Q: What surface of the target does the binder cover?

A: The target is ribosomal RNA large subunit methyltransferase H. A 63-residue minibinder lies across a largely hydrophobic patch of its loops and helices, bordered by charged side chains. The structures are predictions, and every verdict on binding comes from scoring their interfaces, not from measurement.

Q: Here is the target: MRRRRIRCGGRPRGTASPRSRGGGGTVMHVSIVAVGKPGGLSPAIRDYEARAARYWRFEAVEVAQARGRAAAEVMRKEAGSIRRRLRTGHLRVAVTRRGCRMSSPELARWLERLVSGPEPGVHFIIGGAFGLDARLREECDLSLSLSPFTLPHDMARVVLTEQLYRAGTILRREPYHKGTE

And the starting binder: NEFDYEDMTEEEKWAWREFQKAKRKLSAEALAEFVFAMVDIMEYNPFSPEVEKRIEKLLEKLS

Modelled complex:
């Protein structure tokens, strides 16, 4: 059952928002907000998105890559486009190499706690080729790392989607099935 | 600094090079499978020559 370990980074609890006690439902929206198109990995991404959707109110949101003269300019433009796709009250998770890591059971338990919490959902945010704008990263409630090495954004998307599917199988006590079943 | 190879640990550098090899050798579907397995192996096992050999065998299998 334990397939992957994701470690926690040192993000202060006091920056996690919102912490209000709402009349939170048992239904949680889980979305990936990613810069760029999946390219040649589209079949694998679509497969794991469909699997994740069996367990979550899953949504994949694509934000166009920005153009610019410098990495900082590109990242700022992409951050603006990302912010326009974020839903009020959702937790924001920056997907970064240096983020917190969780094992698959830890991620599953973390998601389960969110289902019982006041937030209506969670955004997992994947930057473009240059990464995420620093200010947007600081606005996020958590930074999450998916691997011990740098993943291109399309790989990060498929790995994350697979992890969301796996978390669902853990919480429902169902078998995990590889893509070739 | 996520784009700077020289800021990576030696384990990260090795994994990045293996990923580049896999990208040249594998179809997109096989590459995704390789990445899932490599990340899983490296997460749960201390990096060692044995782990390197295991990952290299995986790449050969999927080639």

What happens with the binder change F19S?

A: F19, in helix 1, rests against target P152 and M155. The variant scores far below the start. It has no reliable predicted placement, probably because small, polar serine cannot cover the hydrophobic surface under the ring.

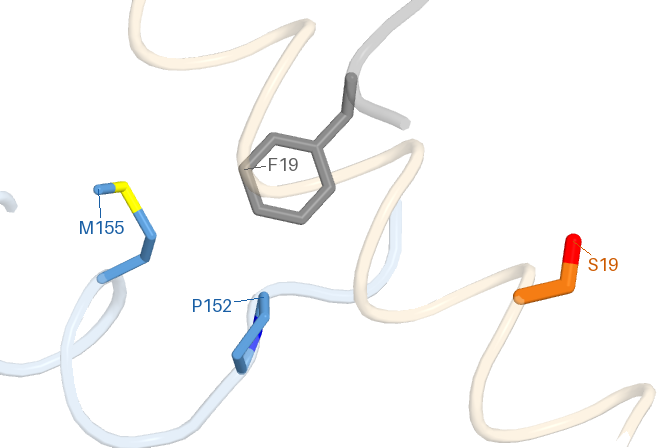
F19S laid onto the earlier pose near target P152 and M155, with the old side chain gray, the new one orange and target residues blue. In every panel, a dashed line is a polar contact in that particular model; the text goes by what most predictions agree on, which may be fewer bonds.

Q: What about D40S?

A: D40, in helix 2, has no consistent target partner in the starting design. This step scores far below the baseline. The binder's position becomes uncertain, which the contacts do not explain.

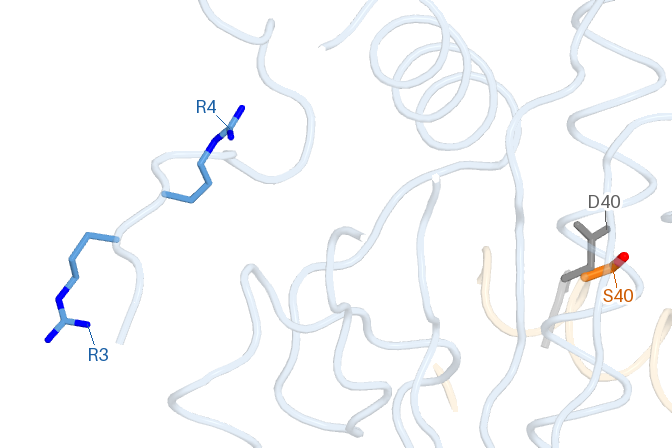
D40S, shown with target R3 and R4.

Q: How does F36L fare?

A: F36, in helix 2, sits against target Y48, V158, V159 and E162. Leucine scores above phenylalanine, making this the new baseline. L36 keeps those partners, and binder V39 now reaches target V159. A smaller hydrophobic side chain may let the helix settle closer.

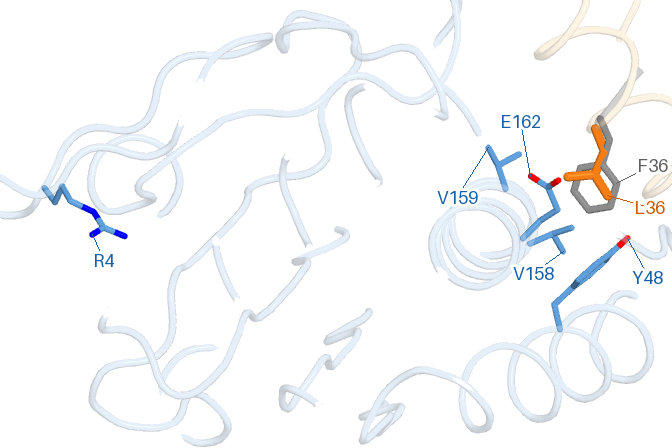
F36L with target Y48, V158, V159 and E162.

Q: And D7F?

A: D7, in the binder's opening loop, only grazes target R98. The change scores below the baseline. F7 finds no lasting partner, and binder V39 loses target V159. The ring probably stays exposed, with nothing to repay the loss of an acid near an arginine.

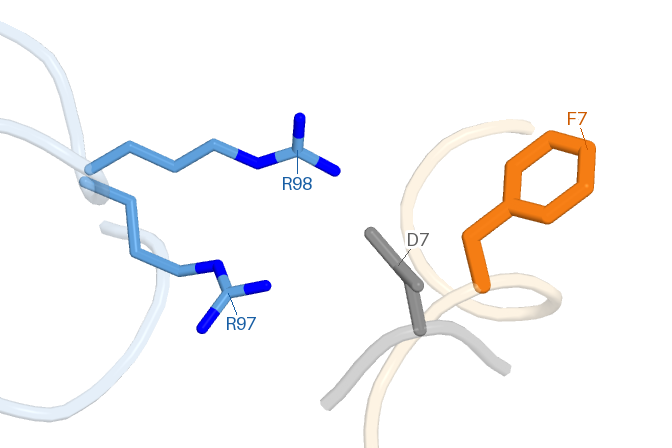
D7F near target R97 and R98.

Q: What does E43D do?

A: E43, in helix 2, hydrogen-bonds to the backbone of target S104. The variant scores about level with the baseline and is not kept. D43 forms a salt bridge with target R101, while binder V39 loses target V159, so the gain and losses may cancel.

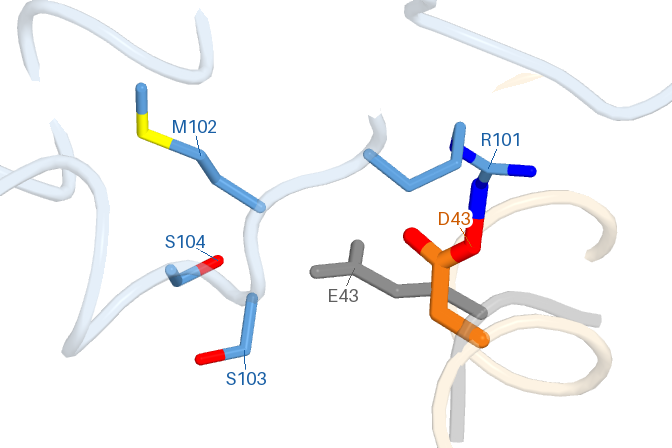
E43D beside target R101, M102, S103 and S104.

Q: What about L31V?

A: L31, in helix 2, leans on target M155. With valine, the design scores far below the baseline. No dependable arrangement emerges. Valine is shorter and less suited to helices, so it may both miss the methionine and unsettle the binder.

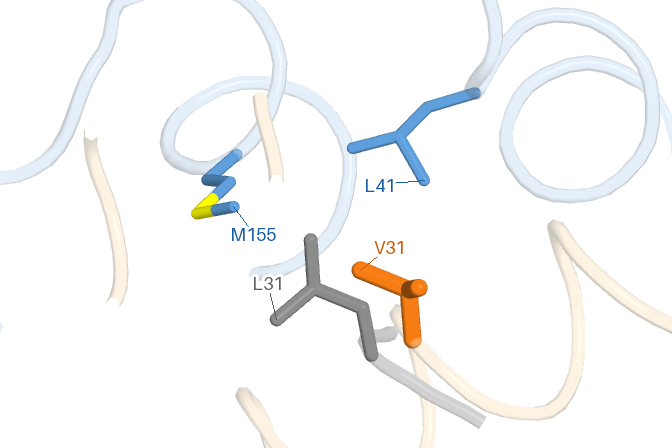
L31V with target L41 and M155.

Q: How does D4S+M38R turn out?

A: Binder D4, in the opening loop, has no regular target contact, while M38, in helix 2, lies against target F149. The pair scores far below the baseline, and the binder cannot be placed with confidence. Putting a charge against that aromatic ring is a plausible cause, but neither change is tested alone.

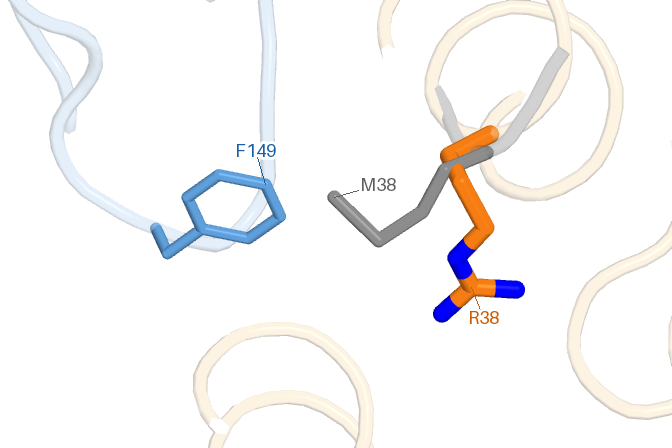
M38R beside target F149.

Q: And E29I?

A: E29, in helix 2, just brushes target T180. This step scores below the baseline. The binder shifts, leaving I29 in faint contact with target A44. Binder K25 and A28 meet target P43 and L41, and binder E52 takes over from E12 in pairing with target R97. Binder A15 and F19 lose target F149 and M155, respectively. The shift seems to trade central contacts for less useful peripheral ones.

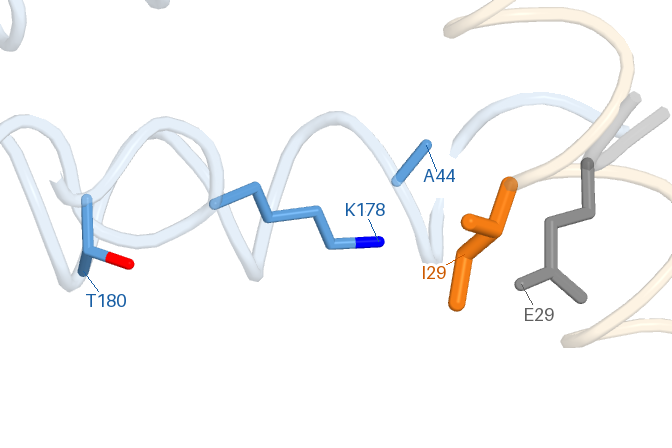
E29I with target A44, K178 and T180.

Q: What happens with A15G?

A: A15, in helix 1, presses on target F149. Glycine scores far above the baseline and is carried forward with F36L. G15 only skims F149, and binder D40 gains a salt bridge with target K178. Glycine usually costs helix stability, but removing the methyl group may give the target's ring room to fit.

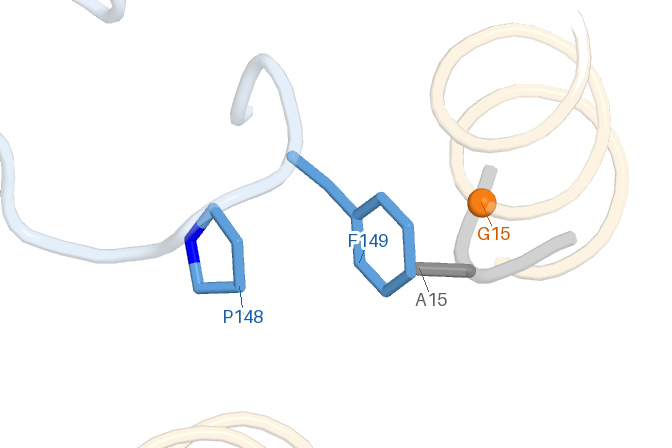
A15G facing target P148 and F149.

Q: What about M8T+M42L?

A: Binder M8, in the opening loop, touches target T150, and M42, in helix 2, covers target P148 and F149. Together the changes score below the baseline. L42 keeps its partners, but T8 merely grazes target R97. Binder D4 gains a backbone hydrogen bond to R97, while binder D40 loses target K178. Lost packing on T150 may matter, though the two changes cannot be separated.

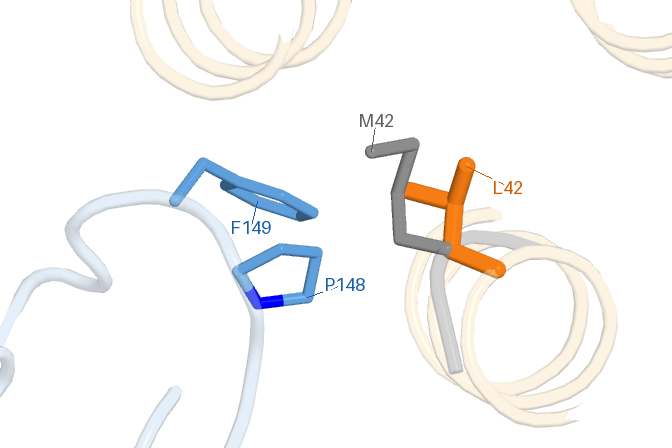
M42L against target P148 and F149.

Q: How does E43A fare?

A: Binder E43 still hydrogen-bonds to the backbone of target S104. Alanine scores roughly even with it, and the baseline stays. A43 has no persistent contact, and the bridge from binder D40 to target K178 disappears. As with E43D, this suggests the hydrogen bond is dispensable.

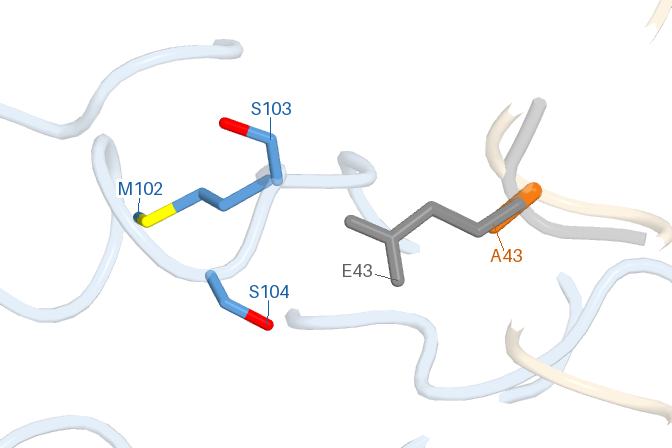
E43A near target M102, S103 and S104.

Q: And F19Y?

A: Binder F19 now nestles against target L151, P152 and M155. Tyrosine scores below the baseline. Y19 keeps P152 and M155 but loses L151; binder W16 loses target T150, and binder E12 gains target F149. Taken with F19S, this suggests the site prefers a large, wholly nonpolar side chain.

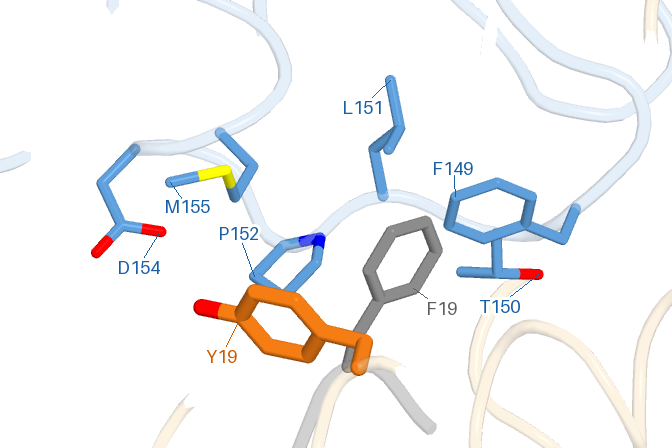
F19Y among target L151, P152, D154 and M155.

Q: What does D40I do?

A: In this baseline, binder D40 forms salt bridges with target R166 and K178. The variant scores far below it, with no trustworthy placement. A hydrophobic side chain that branches near the backbone may suit this basic patch poorly, though D40S shows the position is sensitive even without those bridges.

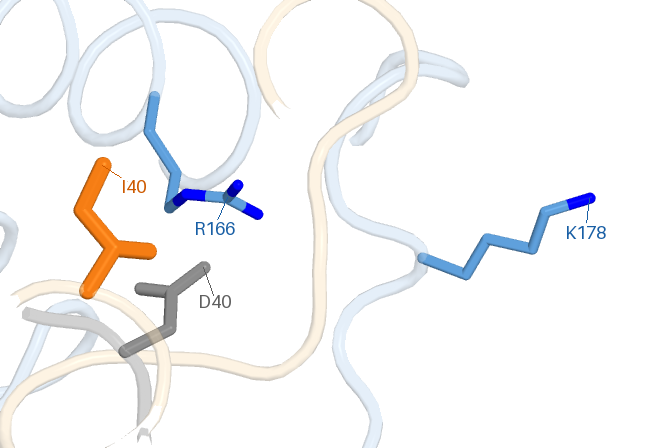
D40I with target R166 and K178.

Q: What about K23A?

A: K23, in helix 1, pairs with target D154 and lies along target M155. Alanine scores far below the baseline, leaving the binding mode unresolved. Lysine probably does two jobs here, its charge meeting the acid while its carbon chain covers the methionine.

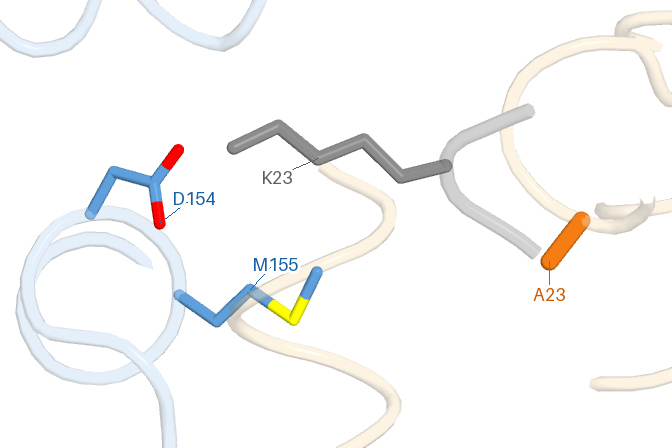
K23A laid onto the earlier pose beside target D154 and M155.

Q: How does F3Y+M42F turn out?

A: Binder F3, in the opening loop, contacts target A129, F130, G131 and T150, while binder M42 covers target P148 and F149. The pair scores above the baseline, and both changes are kept. Y3 retains the old contacts, adds target P152 and H153, and hydrogen-bonds to the backbone of target L151 and H153. F42 keeps the methionine's partners, and binder E2 gains target R97. The hydroxyl may anchor the loop, and the new ring may suit the proline and phenylalanine, but neither change can be credited alone.

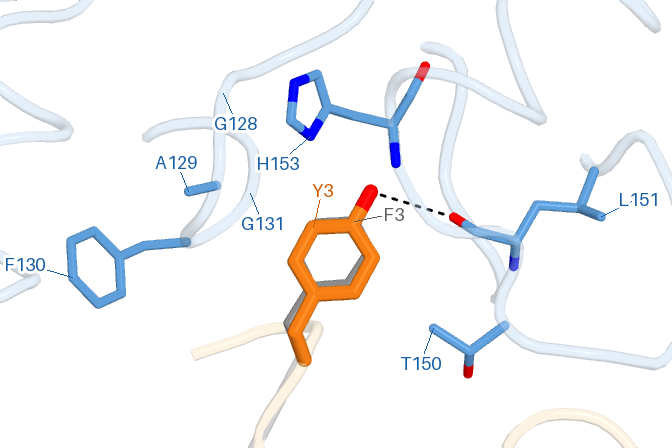
F3Y among target A129, F130, G131, T150, L151 and H153.

Q: And D40E?

A: Binder D40 now pairs with target R166 only. Glutamate scores on a par with the baseline and is not adopted. E40 bridges to target K178 instead, apparently an even exchange of basic partners.

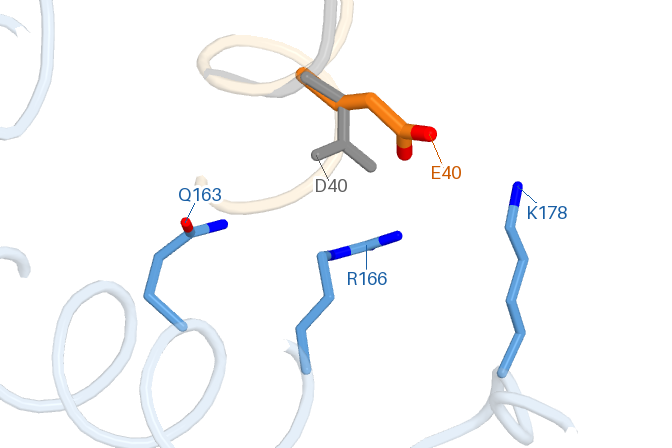
D40E near target Q163, R166 and K178.

Q: What happens with E2N+L36W?

A: Binder E2, in the opening loop, lies against target T96 and R97, with hydrogen bonds to R97 and the backbone of target F130. Binder L36 fits against target Y48, V158, V159 and E162. This step scores far below the baseline. The binder moves: N2 hardly reaches F130, and W36 keeps Y48 but otherwise meets target G179 and T180. Binder Y3 loses target A129, F130 and G131. Tryptophan may be too bulky where leucine scores above phenylalanine, but E2N could also contribute.

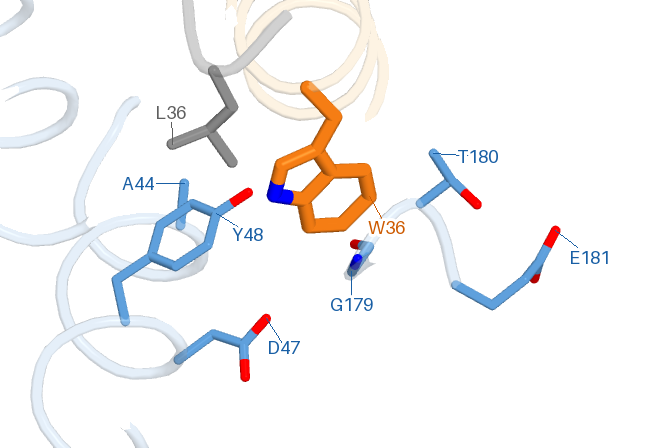
L36W, with the old binder laid onto the new pose, near target Y48, G179 and T180.

Q: What about D40W?

A: Binder D40 has its salt bridge with target R166. Tryptophan scores about the same, so the baseline stands. W40 lies against R166, as aromatic rings often do with arginine. Charge therefore seems optional: aspartate, glutamate and tryptophan can each engage the basic patch, while serine and isoleucine, tried on earlier baselines, perhaps cannot.

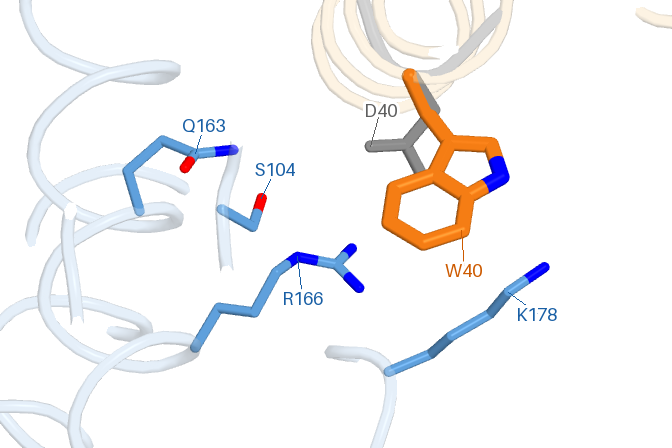
D40W with target S104, Q163, R166 and K178.

Q: Which design is best overall?

A: The one carrying F3Y+A15G+F36L+M42F, which scores far above the start and has a confidently predicted interface. Its sequence is: NEYDYEDMTEEEKWGWREFQKAKRKLSAEALAEFVLAMVDIFEYNPFSPEVEKRIEKLLEKLS

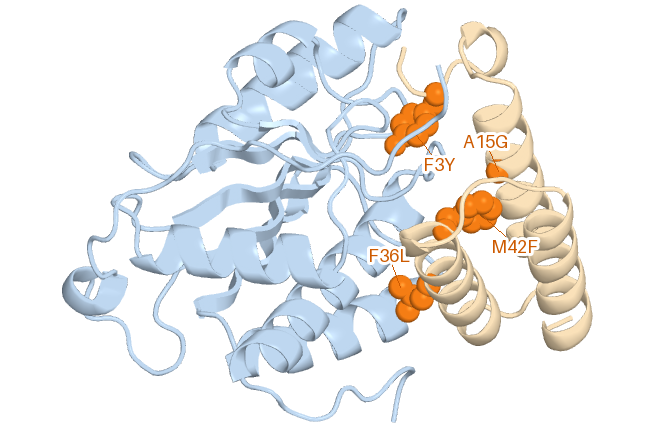
The whole final complex, with the target pale blue, the binder pale orange and side chains that differ from the start as orange spheres.

Q: What does this target want from a binder?

A: The predictions favor a closely fitted hydrophobic center. Binder F19 covers target L151, P152 and M155, with binder L31 also on M155 and binder L36 against target Y48, V158 and V159. Around target F149, they favor nonpolar side chains at binder positions 38 and 42, with glycine at 15 apparently making room.

At the rim, they favor binder K23 for target D154, and an acid or tryptophan at binder position 40 for the basic patch around target R166. Binder Y3, favored together with F42, adds hydrogen bonds to the target backbone, while binder position 43 is tolerant.

In the binder, they argue against polar groups at 19, shorter side chains at 23 or 31, serine or isoleucine at 40, and hydrophobic replacements for the acids at 7 and 29. Tryptophan at 36 and arginine at 38 also look best avoided, though each appears only alongside another change.